Target: DUF3152 domain-containing protein

Target sequence: MDVEQGLELDGALFAEAVQKTLNDNRSWAHNGARTFERIHSGQPDFVITLASPDTTAEWCAKSGLDTTVDNVSCDSAATERVMINADRWARGSETYGDEIHAYRQMLINHEIGHRLGFNHVTCDKDGDLAPVMQQQSKFLDHDGITCRPNPWAYPQS

Starting binder sequence: QKYNKFDSFRVLDFHKTGRPYKEPFESDNAYYMPEKLSDGKYKLTLILKDGTTESVEYEAKDSDSDEEIMEKVDKVIKELKKKLNF

Computed backbone of the complex, before any changes:
């Protein structure tokens, strides 16, 4: 986990939130499906990185992704970095309203889902929970269907 | 750019490393120990913090999808929790 210097954000709180989210049984770690082992040294599978919009855009461009249009996060798949946009981390999204903690959990699980090889999906039935791999910051309504906000890969555990 | 650094992550992914679950894991403040008994036969042991243990054996085919295996493991965990009133 890396936190860009000069952000007006608490890097220790970011690291704690990431650890708590990934260890929740509702995450990708559900019932031992995956284990996110913390390592101090050696080659990581990913470095989740809290960074400014400009630094986020720089790393995401290395993987052919443009994060500047919608001011978003990305999995920089050509690198070890999973980029968390610090402006989104601080402000959340309209679709999550005042639920900043749930938004942050969704953001962590969604971007790690990309690192794990999952692509975007949506809910298929009006009133269902949005899959964690839905672009929930962008929309919850599509084709006359309204999905409910959901941060979790396995929300029923 | 300069970063404040914390521990990074390595992923042990059941879907990439084989079936069934190969590594012990913690869930809901309890410890689970997987074991392959023979081809297609597996055991999961639940260990509570007080040392109370219980085991359930289950079958998993090589033809089972990742989702089918996860559903079987979820059922085994529910059975283990019932046996221990957990």

All structures and outcomes here are computed by a model, and none has been tested by experiment.

## Design 1: D7L and R10K

How does the starting binder respond to D7L and R10K together?

Result: Computed binding goes down. In the parent, both residues lie in the binder's first strand, which makes backbone hydrogen bonds with the target. Asp7 forms a salt bridge with target Arg38 and a hydrogen bond with target His40, while Arg10 pairs with target Glu37. Leucine cannot replace the aspartate's polar interactions, and lysine keeps arginine's charge but has fewer hydrogen-bond donors. Either could matter, but the two are not tested separately, and the model cannot place the variant reliably.

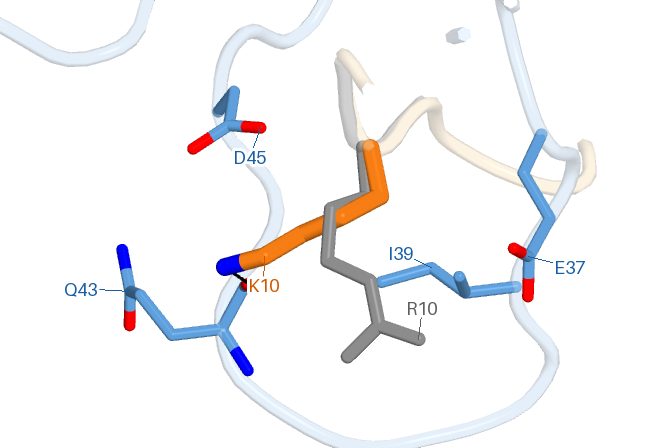
R10K near target Glu37, Ile39, Gln43 and Asp45, with the old side chain in gray, the new one in orange and target residues in blue. Each close-up shows one of several predicted models, with close polar atoms joined by dashes; the text counts only contacts that most of the models share.

## Design 2: F6S and F9V

What happens when the binder's first strand takes F6S and F9V?

Result: The design underperforms in silico. The parent's Phe6 lies against target Met1, Val3, Gly11, Ala12 and Ala15. Its Phe9 reaches target Met1, Val18, Leu22, Phe36, Arg38 and Phe46. Both patches are largely nonpolar, and a small polar serine and a short valine probably leave them poorly covered. No dependable pose emerges, and the loss cannot be assigned to either change.

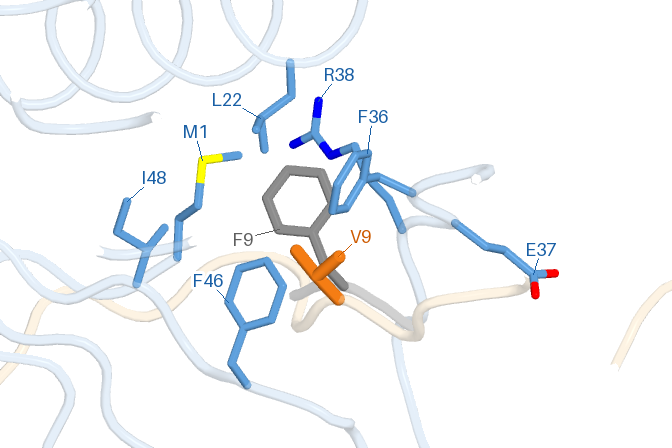
F9V with target Met1, Leu22, Phe36, Glu37, Arg38, Phe46 and Ile48.

## Design 3: Y3K

What does Y3K do near the beginning of the same strand?

Result: The predicted effect is negative. Binder Tyr3 rests against target Asp2, Val3, Glu4, Thr49 and Arg81, and hydrogen-bonds to target Trp59. Lysine might seem a good partner for the nearby acids, but it lacks both the broad ring and the hydroxyl, and would bring a positive charge near Arg81. The variant's position on the target is uncertain, so these reasons are inferred from the parent.

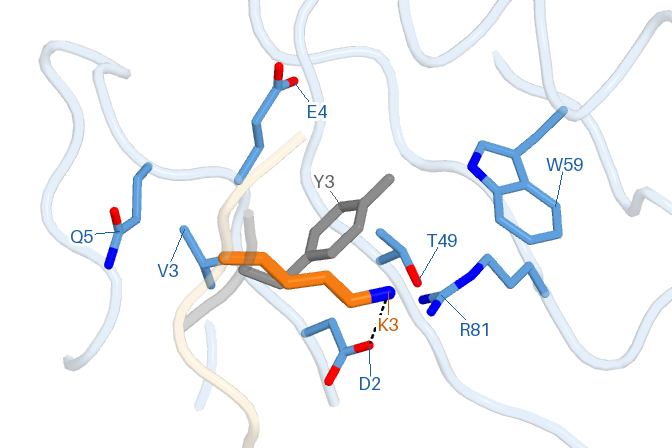
Y3K with target Asp2, Val3, Glu4, Gln5, Thr49, Trp59 and Arg81.

## Design 4: I77V

How does I77V, in the binder's helix, affect the prediction?

Result: Computed binding rises sharply. Valine is one carbon smaller than isoleucine, and both touch Asn31 in a target loop. The differences appear elsewhere: binder Leu12 now leans on target Thr35, His15 meets target Ala33, and Tyr21 hydrogen-bonds to the backbone of target Gly32. The smaller side chain may let the binder settle better around this loop. I77V is kept, and this design becomes the parent.

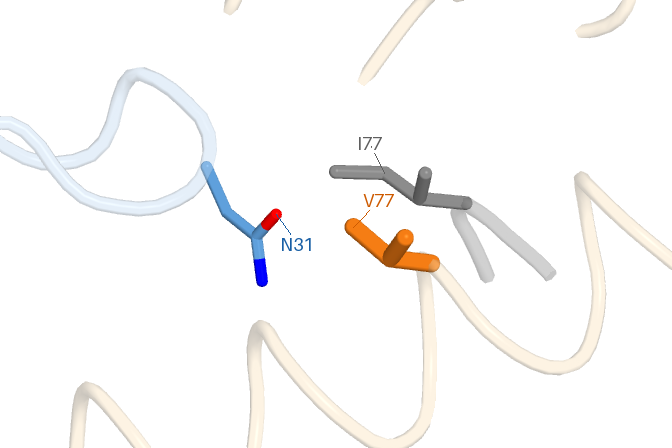
I77V beside target Asn31.

## Design 5: E23M

What follows from E23M in the binder's second strand?

Result: The change is computed to be unfavorable. Glu23 has no lasting contact with the target, whereas the nonpolar methionine reaches target Ala29. Meanwhile, binder His15 and Tyr21 lose their interactions with target Ala33, and binder Lys22 loses a salt bridge to target Glu37. The new contact apparently does not make up for the disturbance around it.

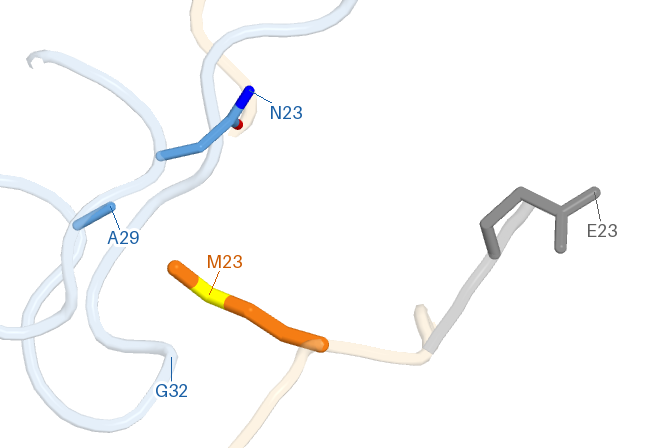
E23M with target Asn23, Ala29 and Gly32, the old binder overlaid on the new pose.

## Design 6: P24Y

How does the neighboring change, P24Y, fare?

Result: Computed binding falls steeply. Binder Pro24 makes no consistent target contact and the variant has no reliable pose, so contacts do not explain the drop. Proline restricts the backbone, and swapping it for a bulky tyrosine may alter the shape of the second strand in a way this parent does not accommodate.

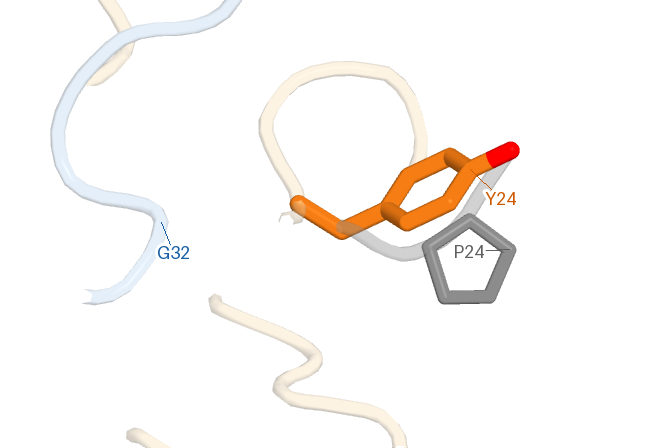
P24Y near target Gly32, the variant overlaid on the earlier design's pose.

## Design 7: Y32Q

What is the effect of Y32Q in the binder's third strand?

Result: The design underperforms by a wide margin in silico. Tyr32 lies against target Asn31, which glutamine only grazes. Binder Ser27 gains a hydrogen bond to target Asn25 and Phe9 a backbone bond to target Phe46, but His15 and Tyr21 let go of target Ala33, and Gln1 loses its bond to target Glu58. A flat, rigid ring probably supports the Asn31 loop better than a flexible amide does.

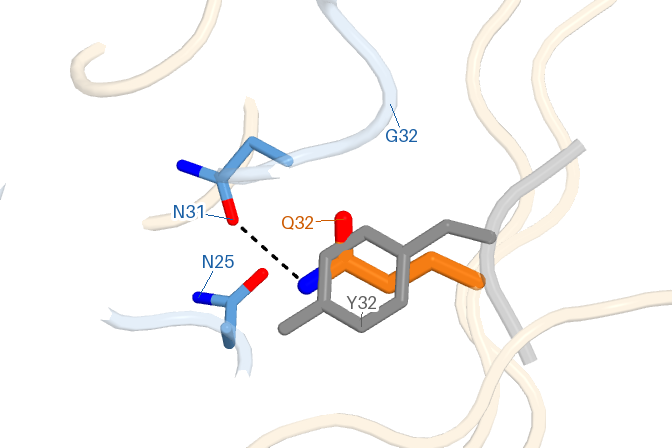
Y32Q with target Asn25, Asn31 and Gly32.

## Design 8: H15M and D28N

What comes of making H15M and D28N, both in binder loops?

Result: The predicted effect is strongly negative. His15 touches target Ala33, and methionine extends this to Arg34. Asn28 sits more firmly against target Asn25 than Asp28 does. Along the first strand, however, binder Lys5 loses its salt bridge to target Asp2 and Leu12 its side-chain contact with target Thr35. Those losses may contribute, but other contacts form too, and neither the drop nor each change's share is clearly explained.

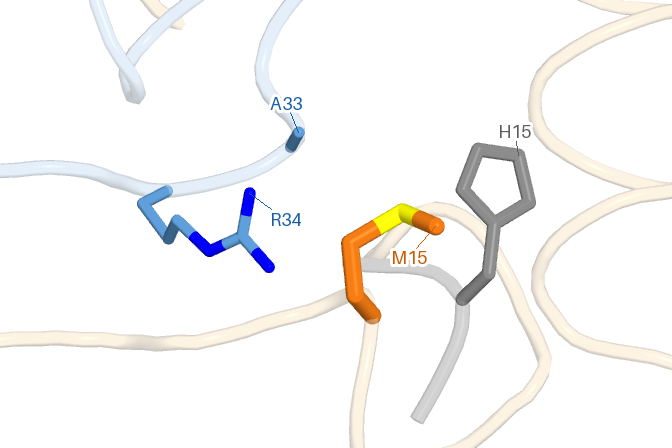
H15M with target Ala33 and Arg34, the old binder overlaid on the new pose.

## Design 9: S27L and Y32R

How do S27L, in a binder loop, and Y32R, in the third strand, perform together?

Result: Computed binding decreases. Ser27 hydrogen-bonds to the backbone of target Asn25. Leucine gives up that bond and spreads across target Asn23, Asn25 and Asn31. Arg32 keeps the tyrosine's contact with Asn31 and adds a hydrogen bond, yet binder Val11 and Leu12 lose side-chain contacts with target Arg34 and Thr35. Local gains may again come at the first strand's expense. The outcome fits a preference for the ring at position 32, though S27L could also be responsible.

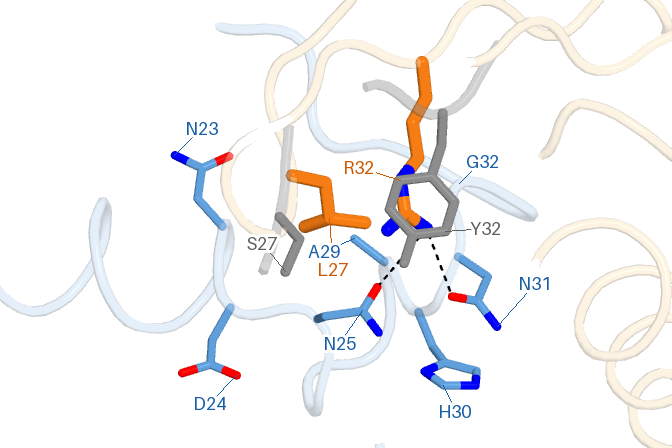
S27L and Y32R with target Asn23, Asp24, Asn25, Ala29, His30, Asn31 and Gly32.

## Design 10: F14I

What happens with F14I, in the loop after the binder's first strand?

Result: The design outperforms the parent in silico. Phe14 makes a backbone hydrogen bond with target Ala33, while Ile14 has no persistent target contact. Elsewhere, binder Phe9 gains a backbone bond to target Phe46, Asp13 meets target Arg34, and Arg19 forms a salt bridge with target Asp45. Some contacts disappear, including binder His15 with Ala33. The benefit seems indirect, perhaps because the branched isoleucine repositions the loop. F14I joins I77V in the new parent.

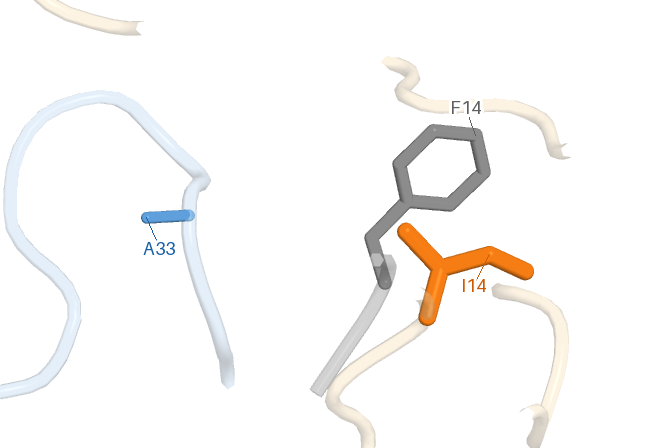
F14I beside target Ala33.

## Design 11: Q1R and D28T

What do Q1R, at the binder's N terminus, and the loop change D28T do?

Result: The pair is computed to be unfavorable. Arg1 keeps the glutamine's interactions with target Thr55 and adds salt bridges to target Glu4 and Glu58. Thr28 trades the aspartate's contact with target Asn25 for a hydrogen bond to that residue's backbone. These contacts look reasonable and do not account for the decline. In general, salt bridges at a flexible, exposed chain end can be worth little because water competes for the charges.

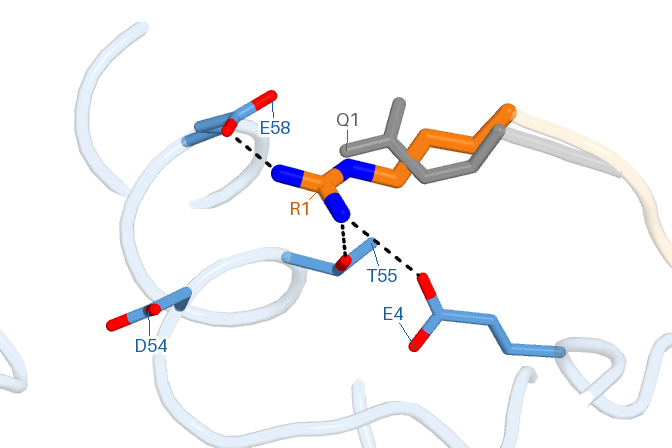
Q1R with target Glu4, Asp54, Thr55 and Glu58.

## Design 12: E23M

How does E23M behave in a parent that now carries F14I?

Result: Computed binding goes down sharply. Met23 touches target Ala29 and Gly32, where the glutamate has no stable partner. The binder loses the salt bridges from Arg19 to target Asp45 and from Lys22 to target Glu37, along with Tyr21's hydrogen bond to the backbone of target Thr35. As in Design 5, methionine alone seems to shift this segment without enough compensation.

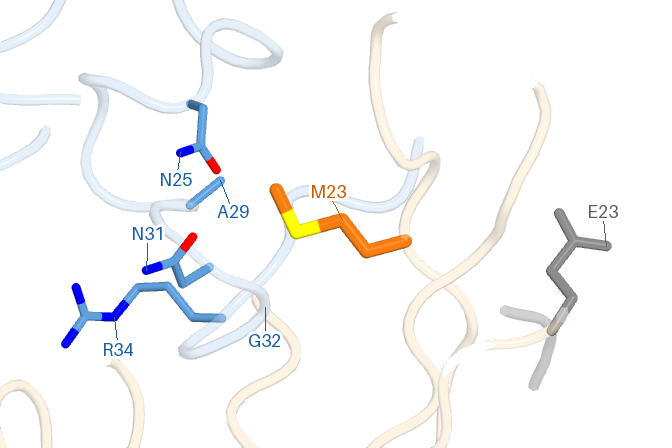
E23M with target Asn25, Ala29, Asn31, Gly32 and Arg34, the old binder overlaid on the new pose.

## Design 13: F9R and V11A

What is the outcome of F9R and V11A in the binder's first strand?

Result: The predicted effect is large and negative. In the parent, Phe9 and Val11 both contact target Phe36 and Phe46, and Val11 also reaches target Leu116. Arginine would put a charge into this nonpolar patch close to target Arg38, and alanine would leave space unfilled. The model finds no trustworthy binding arrangement. Together with Design 2, this suggests that the strand's hydrophobic side chains matter, although neither design isolates Phe9.

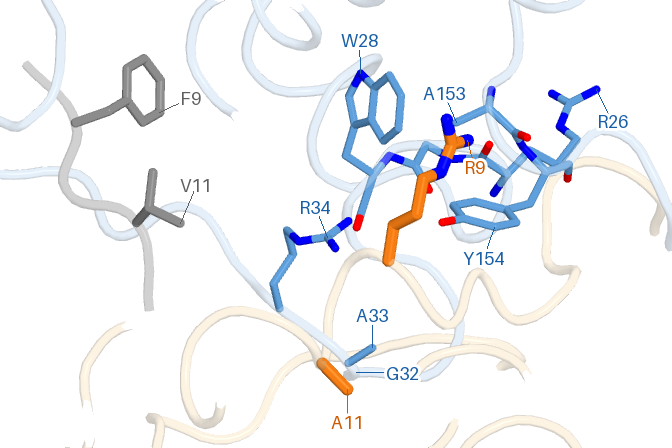
F9R and V11A with target Arg26, Ser27, Trp28, Gly32, Ala33, Arg34, Ala153 and Tyr154, the variant overlaid on the earlier design's pose.

## Design 14: S8N

How does the first strand respond to S8N?

Result: The design badly underperforms in silico. Like serine, Asn8 makes a backbone bond with target Ile39 and touches target Pro44, and it adds a hydrogen bond to the backbone of target Met1. Binder Ile14 also gains contact with target Ala33. However, binder Phe9 loses its backbone bond to target Phe46, Leu12 its side-chain contact with target Thr35, and Arg19 its salt bridge to target Asp45. The larger side chain may nudge the strand out of its best position.

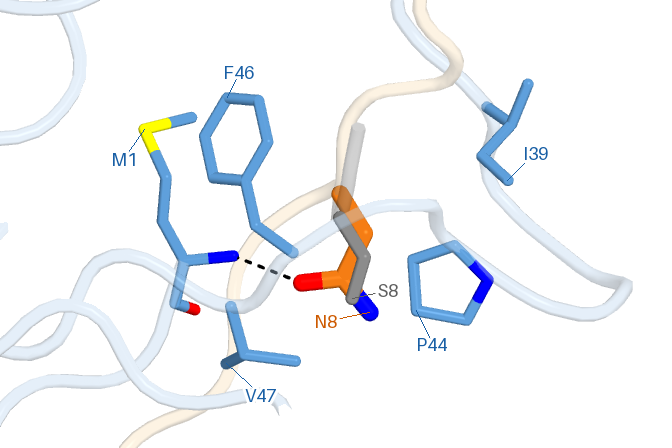
S8N with target Met1, Ile39, Pro44, Phe46 and Val47.

## Design 15: E23M and P24Y

What happens when E23M and P24Y are made together?

Result: Computed binding goes up. Neither original residue holds a target contact. Met23 now lies against target Gly32 and Thr35, while Tyr24 only brushes target Asn23. The interactions lost in Design 12 are lost here too, but binder Tyr21 gains contact with target Gly32 and a hydrogen bond to the backbone of Ala33, and binder Phe25 meets target Asp24.

Each change is unfavorable in the predictions when made alone, although P24Y is tested that way only before F14I. Removing the proline may let the strand adopt a shape that suits methionine. Both changes are carried into the new parent.

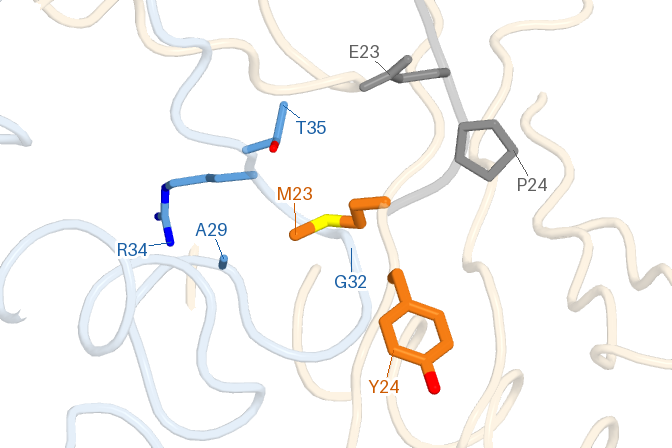
E23M and P24Y with target Ala29, Gly32, Arg34 and Thr35, the old binder overlaid on the new pose.

## Design 16: V77I

What does V77I, which restores the original helix residue, do to this parent?

Result: The reversal is computed to be strongly unfavorable. Both side chains touch target Asn31, so the contacts alone give no reason. The outcome mirrors Design 4 and suggests that the space here suits the smaller valine.

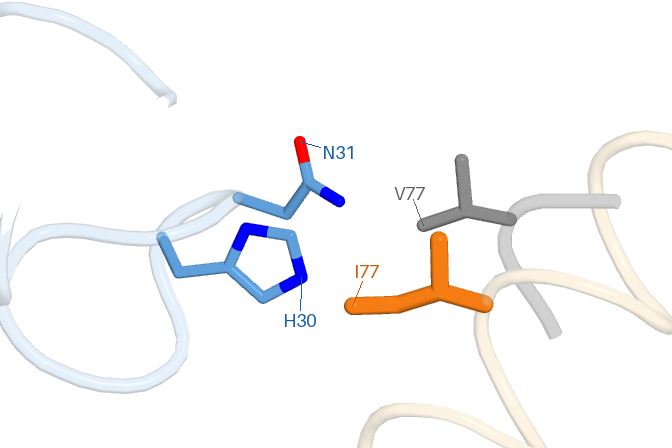
V77I with target His30 and Asn31.

## What the predictions favor

The best binder overall is Design 15, which carries F14I, E23M, P24Y and I77V. It far outperforms the starting binder in silico, and its interface is predicted with confidence.

Final binder sequence: QKYNKFDSFRVLDIHKTGRPYKMYFESDNAYYMPEKLSDGKYKLTLILKDGTTESVEYEAKDSDSDEEIMEKVDKVVKELKKKLNF

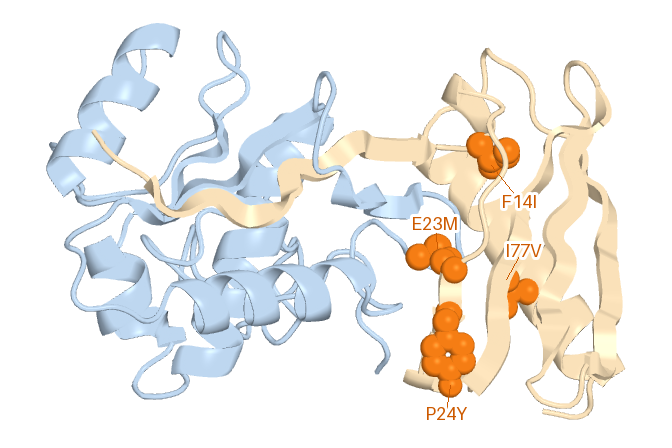
The whole final complex, with the target in pale blue, the binder in pale orange and side chains that differ from the start as orange spheres.

The predictions favor a first binder strand that makes backbone hydrogen bonds with the target's N-terminal residues and its Thr35 to Ile39 strand. Along it, they favor Tyr3 by target Trp59, aromatic rings at positions 6 and 9, and Val11 against the nonpolar patch around target Phe36 and Phe46. Position 8 does best with a small serine, and Asp7 and Arg10 complement target Arg38 and Glu37. Apart from positions 3 and 8, this evidence comes from paired changes.

Around the target loop containing Asn31, the predictions favor valine at binder position 77, the tyrosine ring at 32, isoleucine at 14, and Met23 together with Tyr24. They argue against shrinking or charging the first strand's hydrophobic residues, enlarging positions 8 or 77, and adding a local contact that unsettles the rest of the interface.